Designing a nanobody against an ABM domain-containing protein

The target was an ABM domain-containing protein from Actinomycetota: MPEPREPAFVVSSEVHVEVDGADGLEGAFRDRLGAVDGWPGFRHLEVWRDVTRPGQYLMVSWWDAREDWVAYMRSDAHGRSHARMPDDPAPRAAGVRRWELVAE

The starting binder was a 121-residue nanobody: QVQLQESGGGLVQAGGSLRLSCAASRSNLNLLDMNWYRQPPGMQRELVATIRDDGKTKYADSVKGRFTISRDRARNTVYLQMNSLKPEDTGVYYCNADYLEGIFGHYREYWGQGTQVTVSS

This is the structural model for those sequences.
């Protein structure tokens, strides 16, 4: 068996966009996934669409450590990725939450 | 715009205690770290203590065991309890906050104006 990886530091946000902006937002998400690949300590990023609430999304990323995610959030690369998001209509987020694993 | 306001500084004899407070002007901030820095006379500003969003703390070696950082989450206020003060603890103490703003969490950093701490021998 391979050795278990250390538990990830997990970040999430809920993003809402008016329904007629959803295609633009999903395109921007795919572009953003490419922008963070290779950042030190980044593991994975997924974006999920709520099947019962149109325009509602969950963004989740996995990191080796909190420090790696914080470095990315401060970075020029994050700022450029963020600037490519649609602004008509602009997406809304419920905030950025930070998680640690307590069970699996 | 966030503003940080320090209070609790003053003149104290060596061996004495002070409690610094730093209040943020807004509640409900998405905070990462709150920090205390100090600037001794004629020297560079240095990190004294950190409290992270998850409650973990970190201290400069020169203050471990004497200083305690704490936070009141409801008031977005951080405290620095300073015991067993020494003349070398003299300086201007600054509060600093890192937080996330906006829909994707823009990183922001804010500084207070500073409060003077003077420890006489």
């Amino acid at each position: 068996m391979p050795e278990p990886r250390e538990p990830a530091f997990v970040v999430s946000s809920e993003v809402h966009v008016e329904v007629d902006g959803a295609d633009g937002l999903e395109g921007a998400f795919r572009d953003r996934l490419g922008a963070v690949d290779g950042w030190p300590g980044f593991r994975h990023l997924e974006v999920w669409r709520d099947v019962t609430r149109p325009g509602q999304y969950l963004m989740v990323s996995w990191w080796d450590a909190r420090e790696d995610w914080v470095a990315y959030m401060r970075s020029d690369a994050h700022g450029r990725s963020h600037a490519r998001m649609p602004d008509d209509p602009a997406p809304r987020a419920a905030g950025v939450r930070r998680w640690e694993l307590v069970a699996e | 715009q966030v503003q940080l306001q320090e209070s609790g500084g003053g003149l104290v004899q060596a061996g004495g205690s002070l409690r610094l407070s730093c209040a943020a002007s807004r509640s409900n901030l998405n905070l990462l770290d709150m920090n205390w820095y100090r600037q001794p006379p004629g020297m560079q500003r240095e990190l004294v203590a950190t409290i992270r969003d998850d409650g973990k703390t970190k201290y400069a070696d020169s203050v471990k065991g004497r200083f305690t950082i704490s936070r009141d989450r409801a008031r977005n206020t951080v405290y620095l309890q300073m015991n067993s003060l020494k003349p070398e603890d003299t300086g201007v103490y600054y509060c600093n906050a890192d937080y996330l703003e906006g829909i994707f969490g823009h990183y922001r950093e804010y500084w207070g104006q500073g409060t003077q701490v003077t420890v006489s021998s």

The site combined the target's helical residues R66, W69, R74 and H82 with loop residues around A93 and V96 and the strand residue R98. Among the nanobody's binding loops, CDR1 placed L32 against target W69 and D33 against R66, CDR2 paired D53 with target R66 and R98, and CDR3 supplied the hydrophobic L100, I103 and F104. Numbering runs sequentially along each chain and follows no antibody scheme. All structures and binding outcomes were computed, not measured. Each variant was made from, and compared with, the best design so far, called the working design.

The first variant combined L31I, L32Y and I103P, written L31->I, L32->Y and I103->P, and was predicted to perform worse than the working design. Binder L31 had made a backbone hydrogen bond to target R98, while L32 had rested on target W69 and I103 on target P91 and A93. The variant could not be placed reliably, so its contacts offered no explanation.

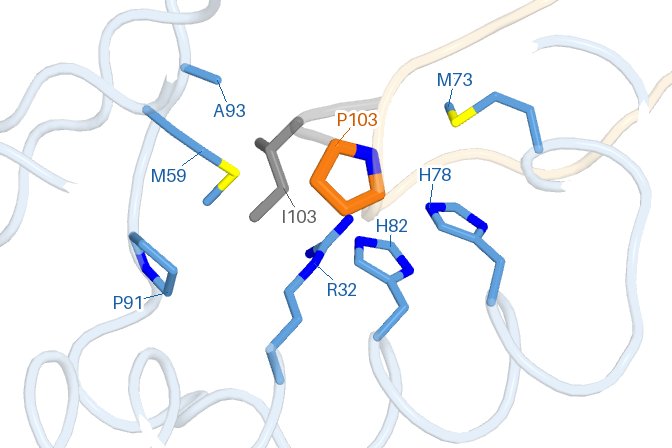
I103->P overlaid on the earlier pose near target P91 and A93, with the old side chain gray, the new one orange and target residues blue. In every panel, a dashed line is a polar contact in that particular model; the text follows the consensus of the predictions, so the two can differ.

With L32->K in the binder, predicted binding worsened sharply. The leucine had lain against target W69, and the lysine variant found no dependable position. The mutation probably cost a hydrophobic contact while bringing a positive charge close to target R66 and R98.

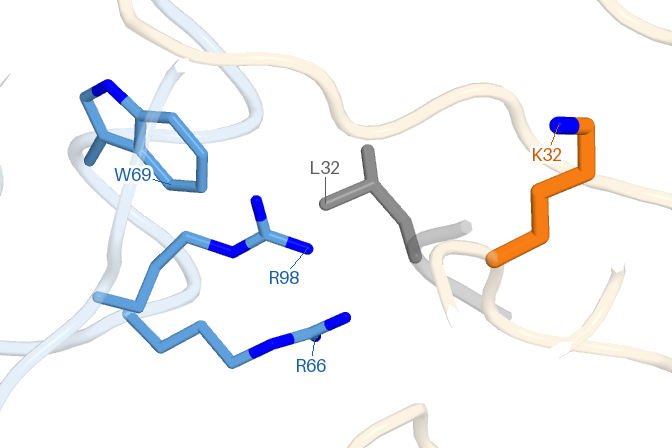
L32->K overlaid on the earlier pose, with target R66, W69 and R98.

The D33->E and R52->G mutant was expected to bind about as well as the working design. The longer acid at binder position 33 moved its salt bridge from target R66 to R74. Glycine at 52 gave up a salt bridge to target E67, but also removed a positive charge beside R66. These changes may have offset one another, and neither mutation was kept.

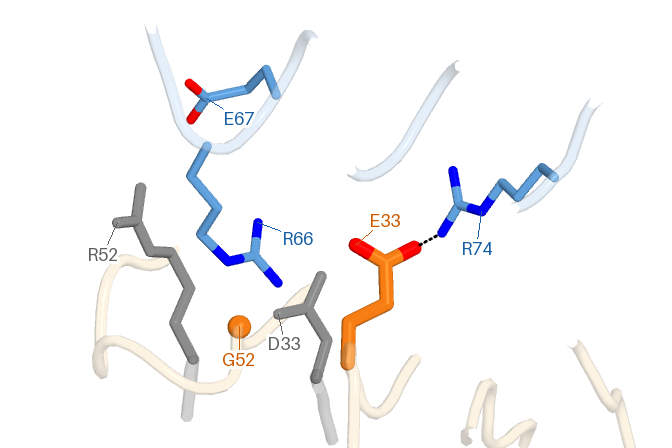
R52->G and D33->E with target R66, E67 and R74.

Against the target, the D98->E and G105->L variant performed better than the working design in the prediction. Binder D98 had only grazed target R74, whereas glutamate, one methylene longer, formed a salt bridge with it. Leucine at 105 settled against target M73 and V96, which glycine had scarcely reached, and its backbone hydrogen-bonded to target H78. The pose shifted, and binder D33 also paired with R74. Charge pairing and hydrophobic burial could both have helped, though their effects were not separated. Both mutations entered the working design.

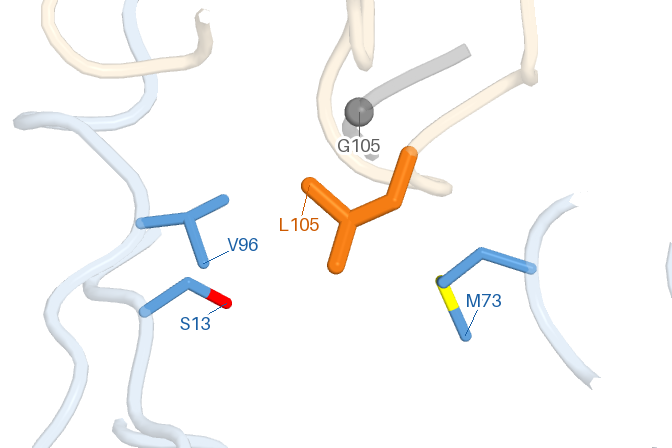
G105->L with target S13, M73 and V96.

Predicted binding held steady with I103->T. In the shifted pose, binder I103 lay against target V15. Threonine, also branched but smaller and more polar, preserved that contact and added target P89, while binder L105 lost its backbone bond to target H78. The exchange appeared tolerable, but isoleucine stayed.

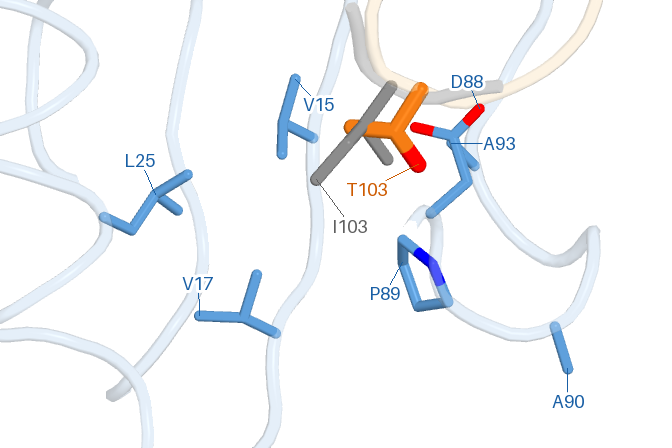
I103->T among target V15, D88, P89 and A93.

The L29->N and L32->Q mutant was expected to bind far less avidly than the working design. Binder L29 had contacted target G95 and bonded through its backbone to R98, and binder L32 had covered target W69. No trustworthy pose emerged with the two amides. The result fitted a need for hydrophobicity at 32, although the mutation at 29 may have contributed.

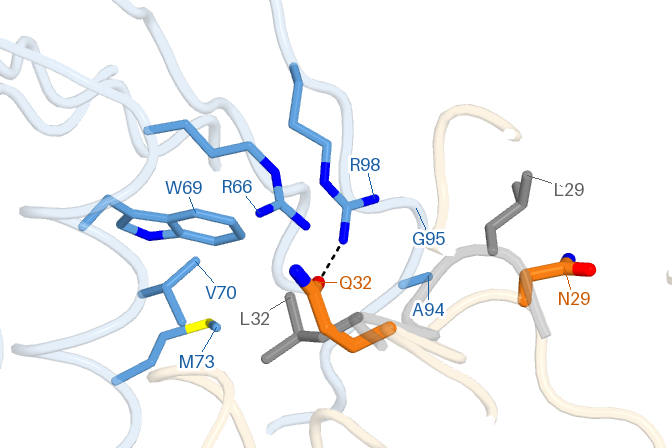
L32->Q and L29->N with target R66, W69, G95 and R98.

The R52->T variant was predicted to perform on par with the working design. Threonine still touched target R66 without bringing a like charge beside it, but could not replace the arginine's salt bridge to target E67. Losing a repulsion and an attraction together plausibly left little net change, and the mutation was not adopted here.

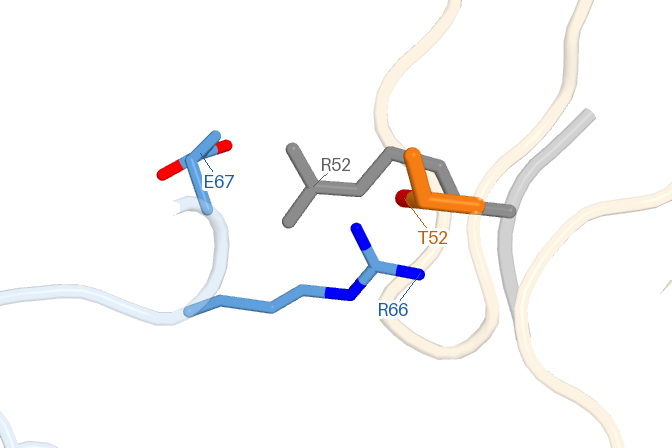
R52->T beside target R66 and E67.

For E101->L, the computed binding verdict was no real change. Neither glutamate nor leucine at this CDR3 position made a lasting contact with the target, which probably explains why so different a side chain mattered so little. The binder retained E101.

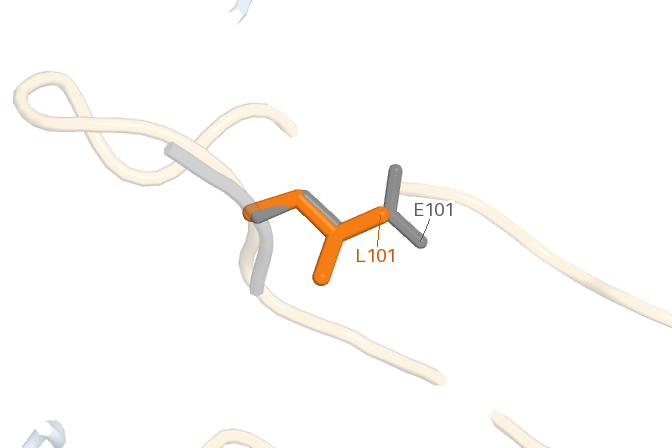
E101->L, with no target residue near enough to be drawn.

The F104->W mutant was expected to bind more avidly than the working design. Binder F104 had occupied a largely hydrophobic pocket formed by target L25, A28, F29, H82 and M85. Tryptophan kept these contacts apart from A28, along with the backbone hydrogen bond to H82. It also reached target P86 and hydrogen-bonded to that residue's backbone. The larger indole ring has an NH donor that phenylalanine lacks, and the gain probably came from this combination of fit and polar anchoring. W104 was carried forward.

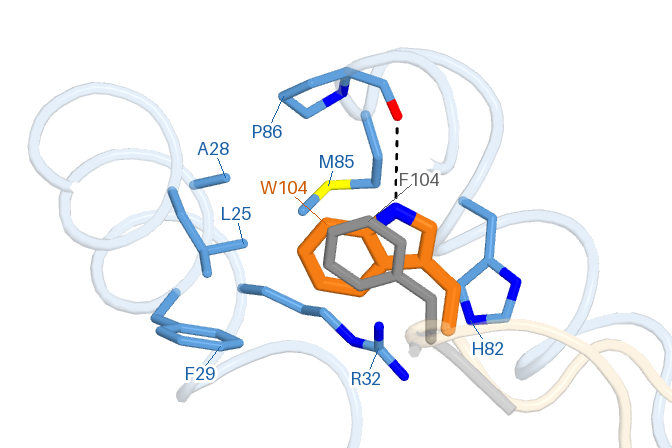
F104->W among target L25, F29, H82, M85 and P86.

The variant carrying L100->M, G102->L and W104->V performed far worse than the working design in the prediction. Methionine at 100 maintained contact with target W69 and M73 and added V96, while leucine at 102 only brushed the target loop from A93 to G95. Valine at 104 still met target H82 and M85 but lost L25, F29 and P86. A partly emptied pocket seemed the likeliest cause, although no mutation was isolated and binder I103 also lost its backbone bond to target D88.

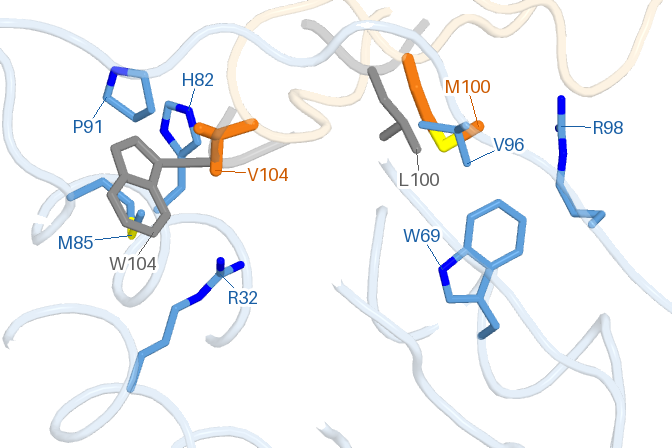
W104->V and L100->M with target W69, H82, M85 and V96.

With H106->Q and Y107->M, predicted binding worsened. The binder's histidine had leaned on target H82 and its tyrosine on target R74. Their flexible replacements made only glancing contact, with target H78 and M73 respectively, and binder I103 slipped from target D88 and P89 toward P91. Flat rings may suit this surface better, but either mutation could have been responsible.

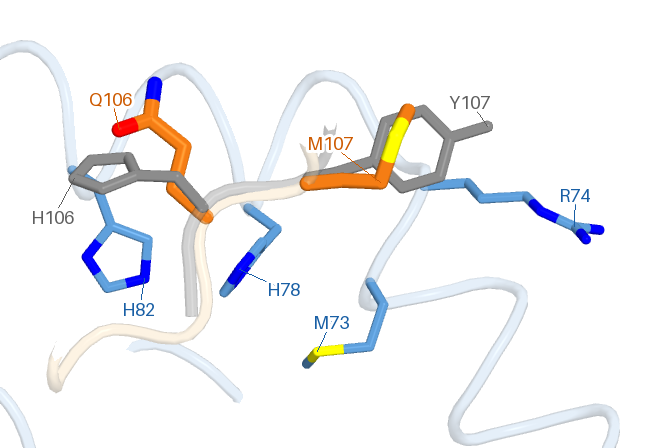
Y107->M and H106->Q with target M73, R74, H78 and H82.

The L29->Y, L100->Y and G102->H mutant was expected to bind much less avidly than the working design. Tyrosine at 29 lost the backbone bond to target R98, tyrosine at 100 remained against target W69 and M73, and histidine at 102 reached target S13 and M59. The pose shifted, separating binder I103 from target D88 and binder W104 from target L25. The added bulk may have displaced CDR3, with the new contacts failing to repay the old.

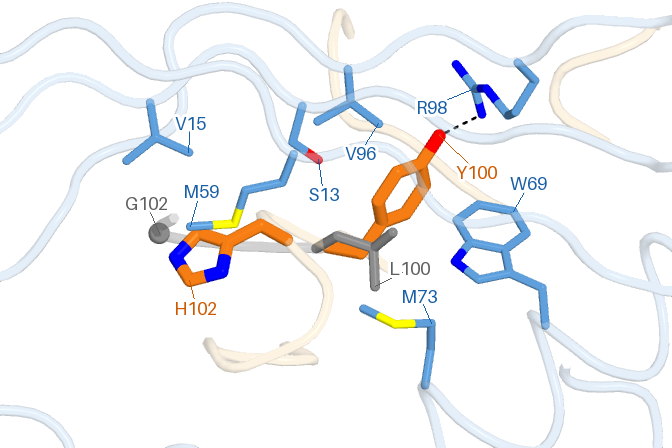
G102->H and L100->Y with target S13, M59, W69 and M73, the old binder overlaid on the new pose.

The D54->S and H106->Y variant was predicted to perform worse than the working design. Binder D54 had been at the fringe of target R66, and serine made no stable contact. Tyrosine at 106 merely skimmed target G79 and H82, where histidine had sat against H82. This second decline involving H106 suggested that a ring alone was not enough there, though removing an acid near R66 could also have mattered.

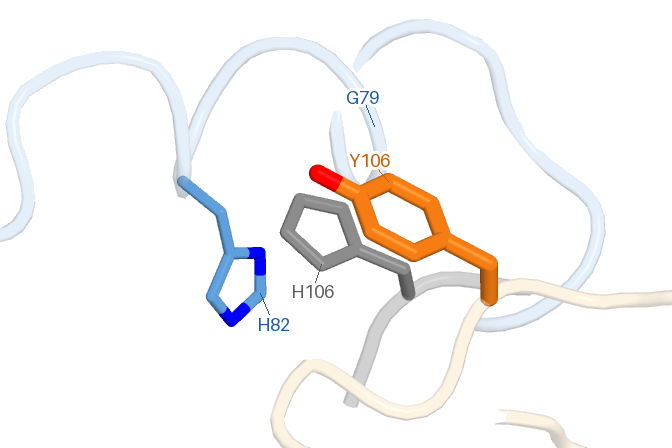
H106->Y beside target G79 and H82.

Computed binding stayed level with L29->E, L32->I and D53->Y. Glutamate at 29 lost the backbone bond to target R98. Isoleucine at 32 traded target W69 for V70 and made a backbone bond to R66, consistent with another aliphatic residue serving at this position. Tyrosine at 53 stayed against target R98 but gave up the salt bridges to R66 and R98. The contacts did not clearly explain why these losses cost so little, and none of the mutations was kept.

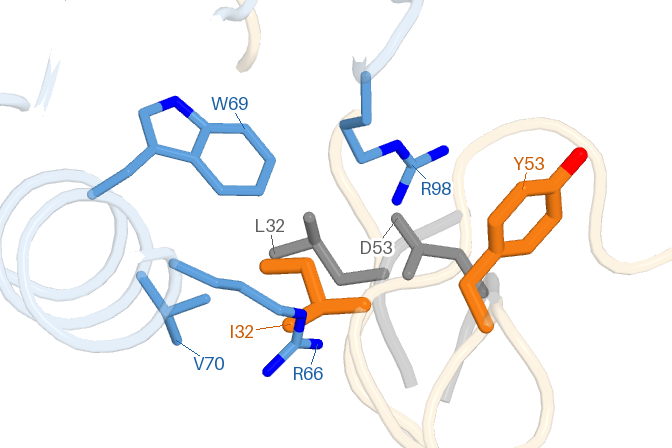
L32->I and D53->Y with target R66, W69, V70 and R98.

The L29->D, N30->D and R52->T mutant was expected to bind more avidly than the working design. Aspartate at 29 preserved the backbone bond to target R98. Binder N30 had hydrogen-bonded to the backbone of target V96, and aspartate extended this to A94 and G95, plausibly because a carboxylate readily accepts bonds from backbone NH groups. Threonine at 52 again removed both the like charge near target R66 and the bridge to E67, while binder G102 gained a backbone bond to target R92. All three mutations made the binder more negative opposite an arginine-rich site. Since R52->T alone had been neutral earlier, the aspartates seemed the likelier contributors. All three were carried forward.

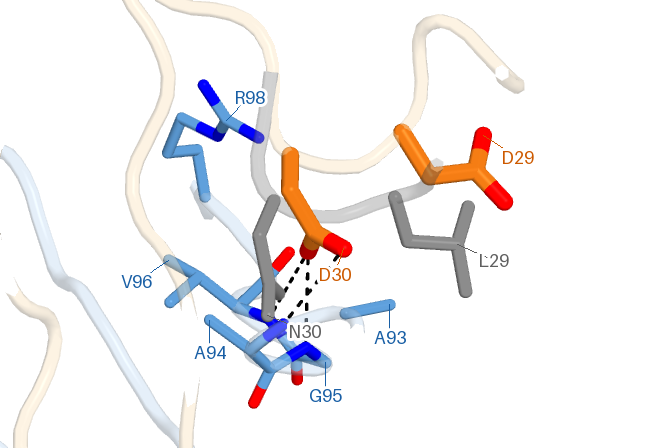
N30->D and L29->D with target A93, A94, G95, V96 and R98.

The R26->E, L32->D and G102->Y variant performed far worse than the working design in the prediction. Binder R26 had been marginal to the interface, but L32 had nestled against target W69 and V70, and G102 had bonded to the backbone of target R92. The variant had no reliable placement. A charge on the hydrophobic patch or a large ring in place of glycine could each have disrupted the fit.

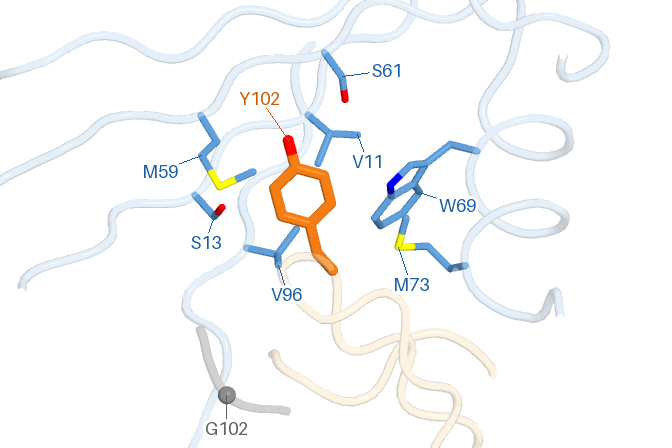
G102->Y overlaid on the earlier pose, with target S13, M59, W69, M73 and V96.

The best design overall carried L29->D, N30->D, R52->T, D98->E, F104->W and G105->L. It was predicted to bind far better than the starting nanobody, with moderate confidence in the modelled interface. Its sequence was: QVQLQESGGGLVQAGGSLRLSCAASRSNDDLLDMNWYRQPPGMQRELVATITDDGKTKYADSVKGRFTISRDRARNTVYLQMNSLKPEDTGVYYCNAEYLEGIWLHYREYWGQGTQVTVSS

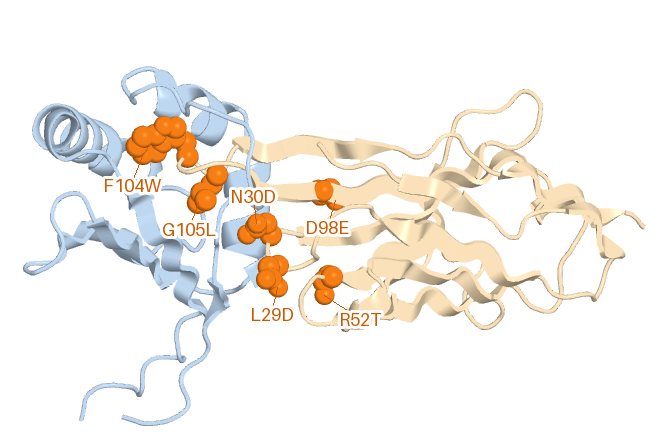
The final complex, with the target pale blue, the binder pale orange and side chains that differ from the start as orange spheres.

For this target, the predictions favored a hydrophobic core bordered by acids. The clearest single gain was tryptophan at binder position 104, filling the pocket of target L25, F29, H82 and M85 and bonding to P86. The core also used an aliphatic residue at 32 against target W69 and V70, and leucines at 100 and 105 over target W69, M73 and V96. Around it, the favored binder set D30 against the target backbone from A94 to V96, and D33, D53 and E98 against target R66, R74 and R98, although the D53 salt bridges appeared dispensable in one combination. Binder positions 52 and 101 tolerated change, and 103 accepted threonine. The predictions disfavored lysine at 32 and, on the weaker evidence of combined mutations, other polar residues there, a small side chain at 104, bulk in place of G102, and replacement of the H106 and Y107 rings.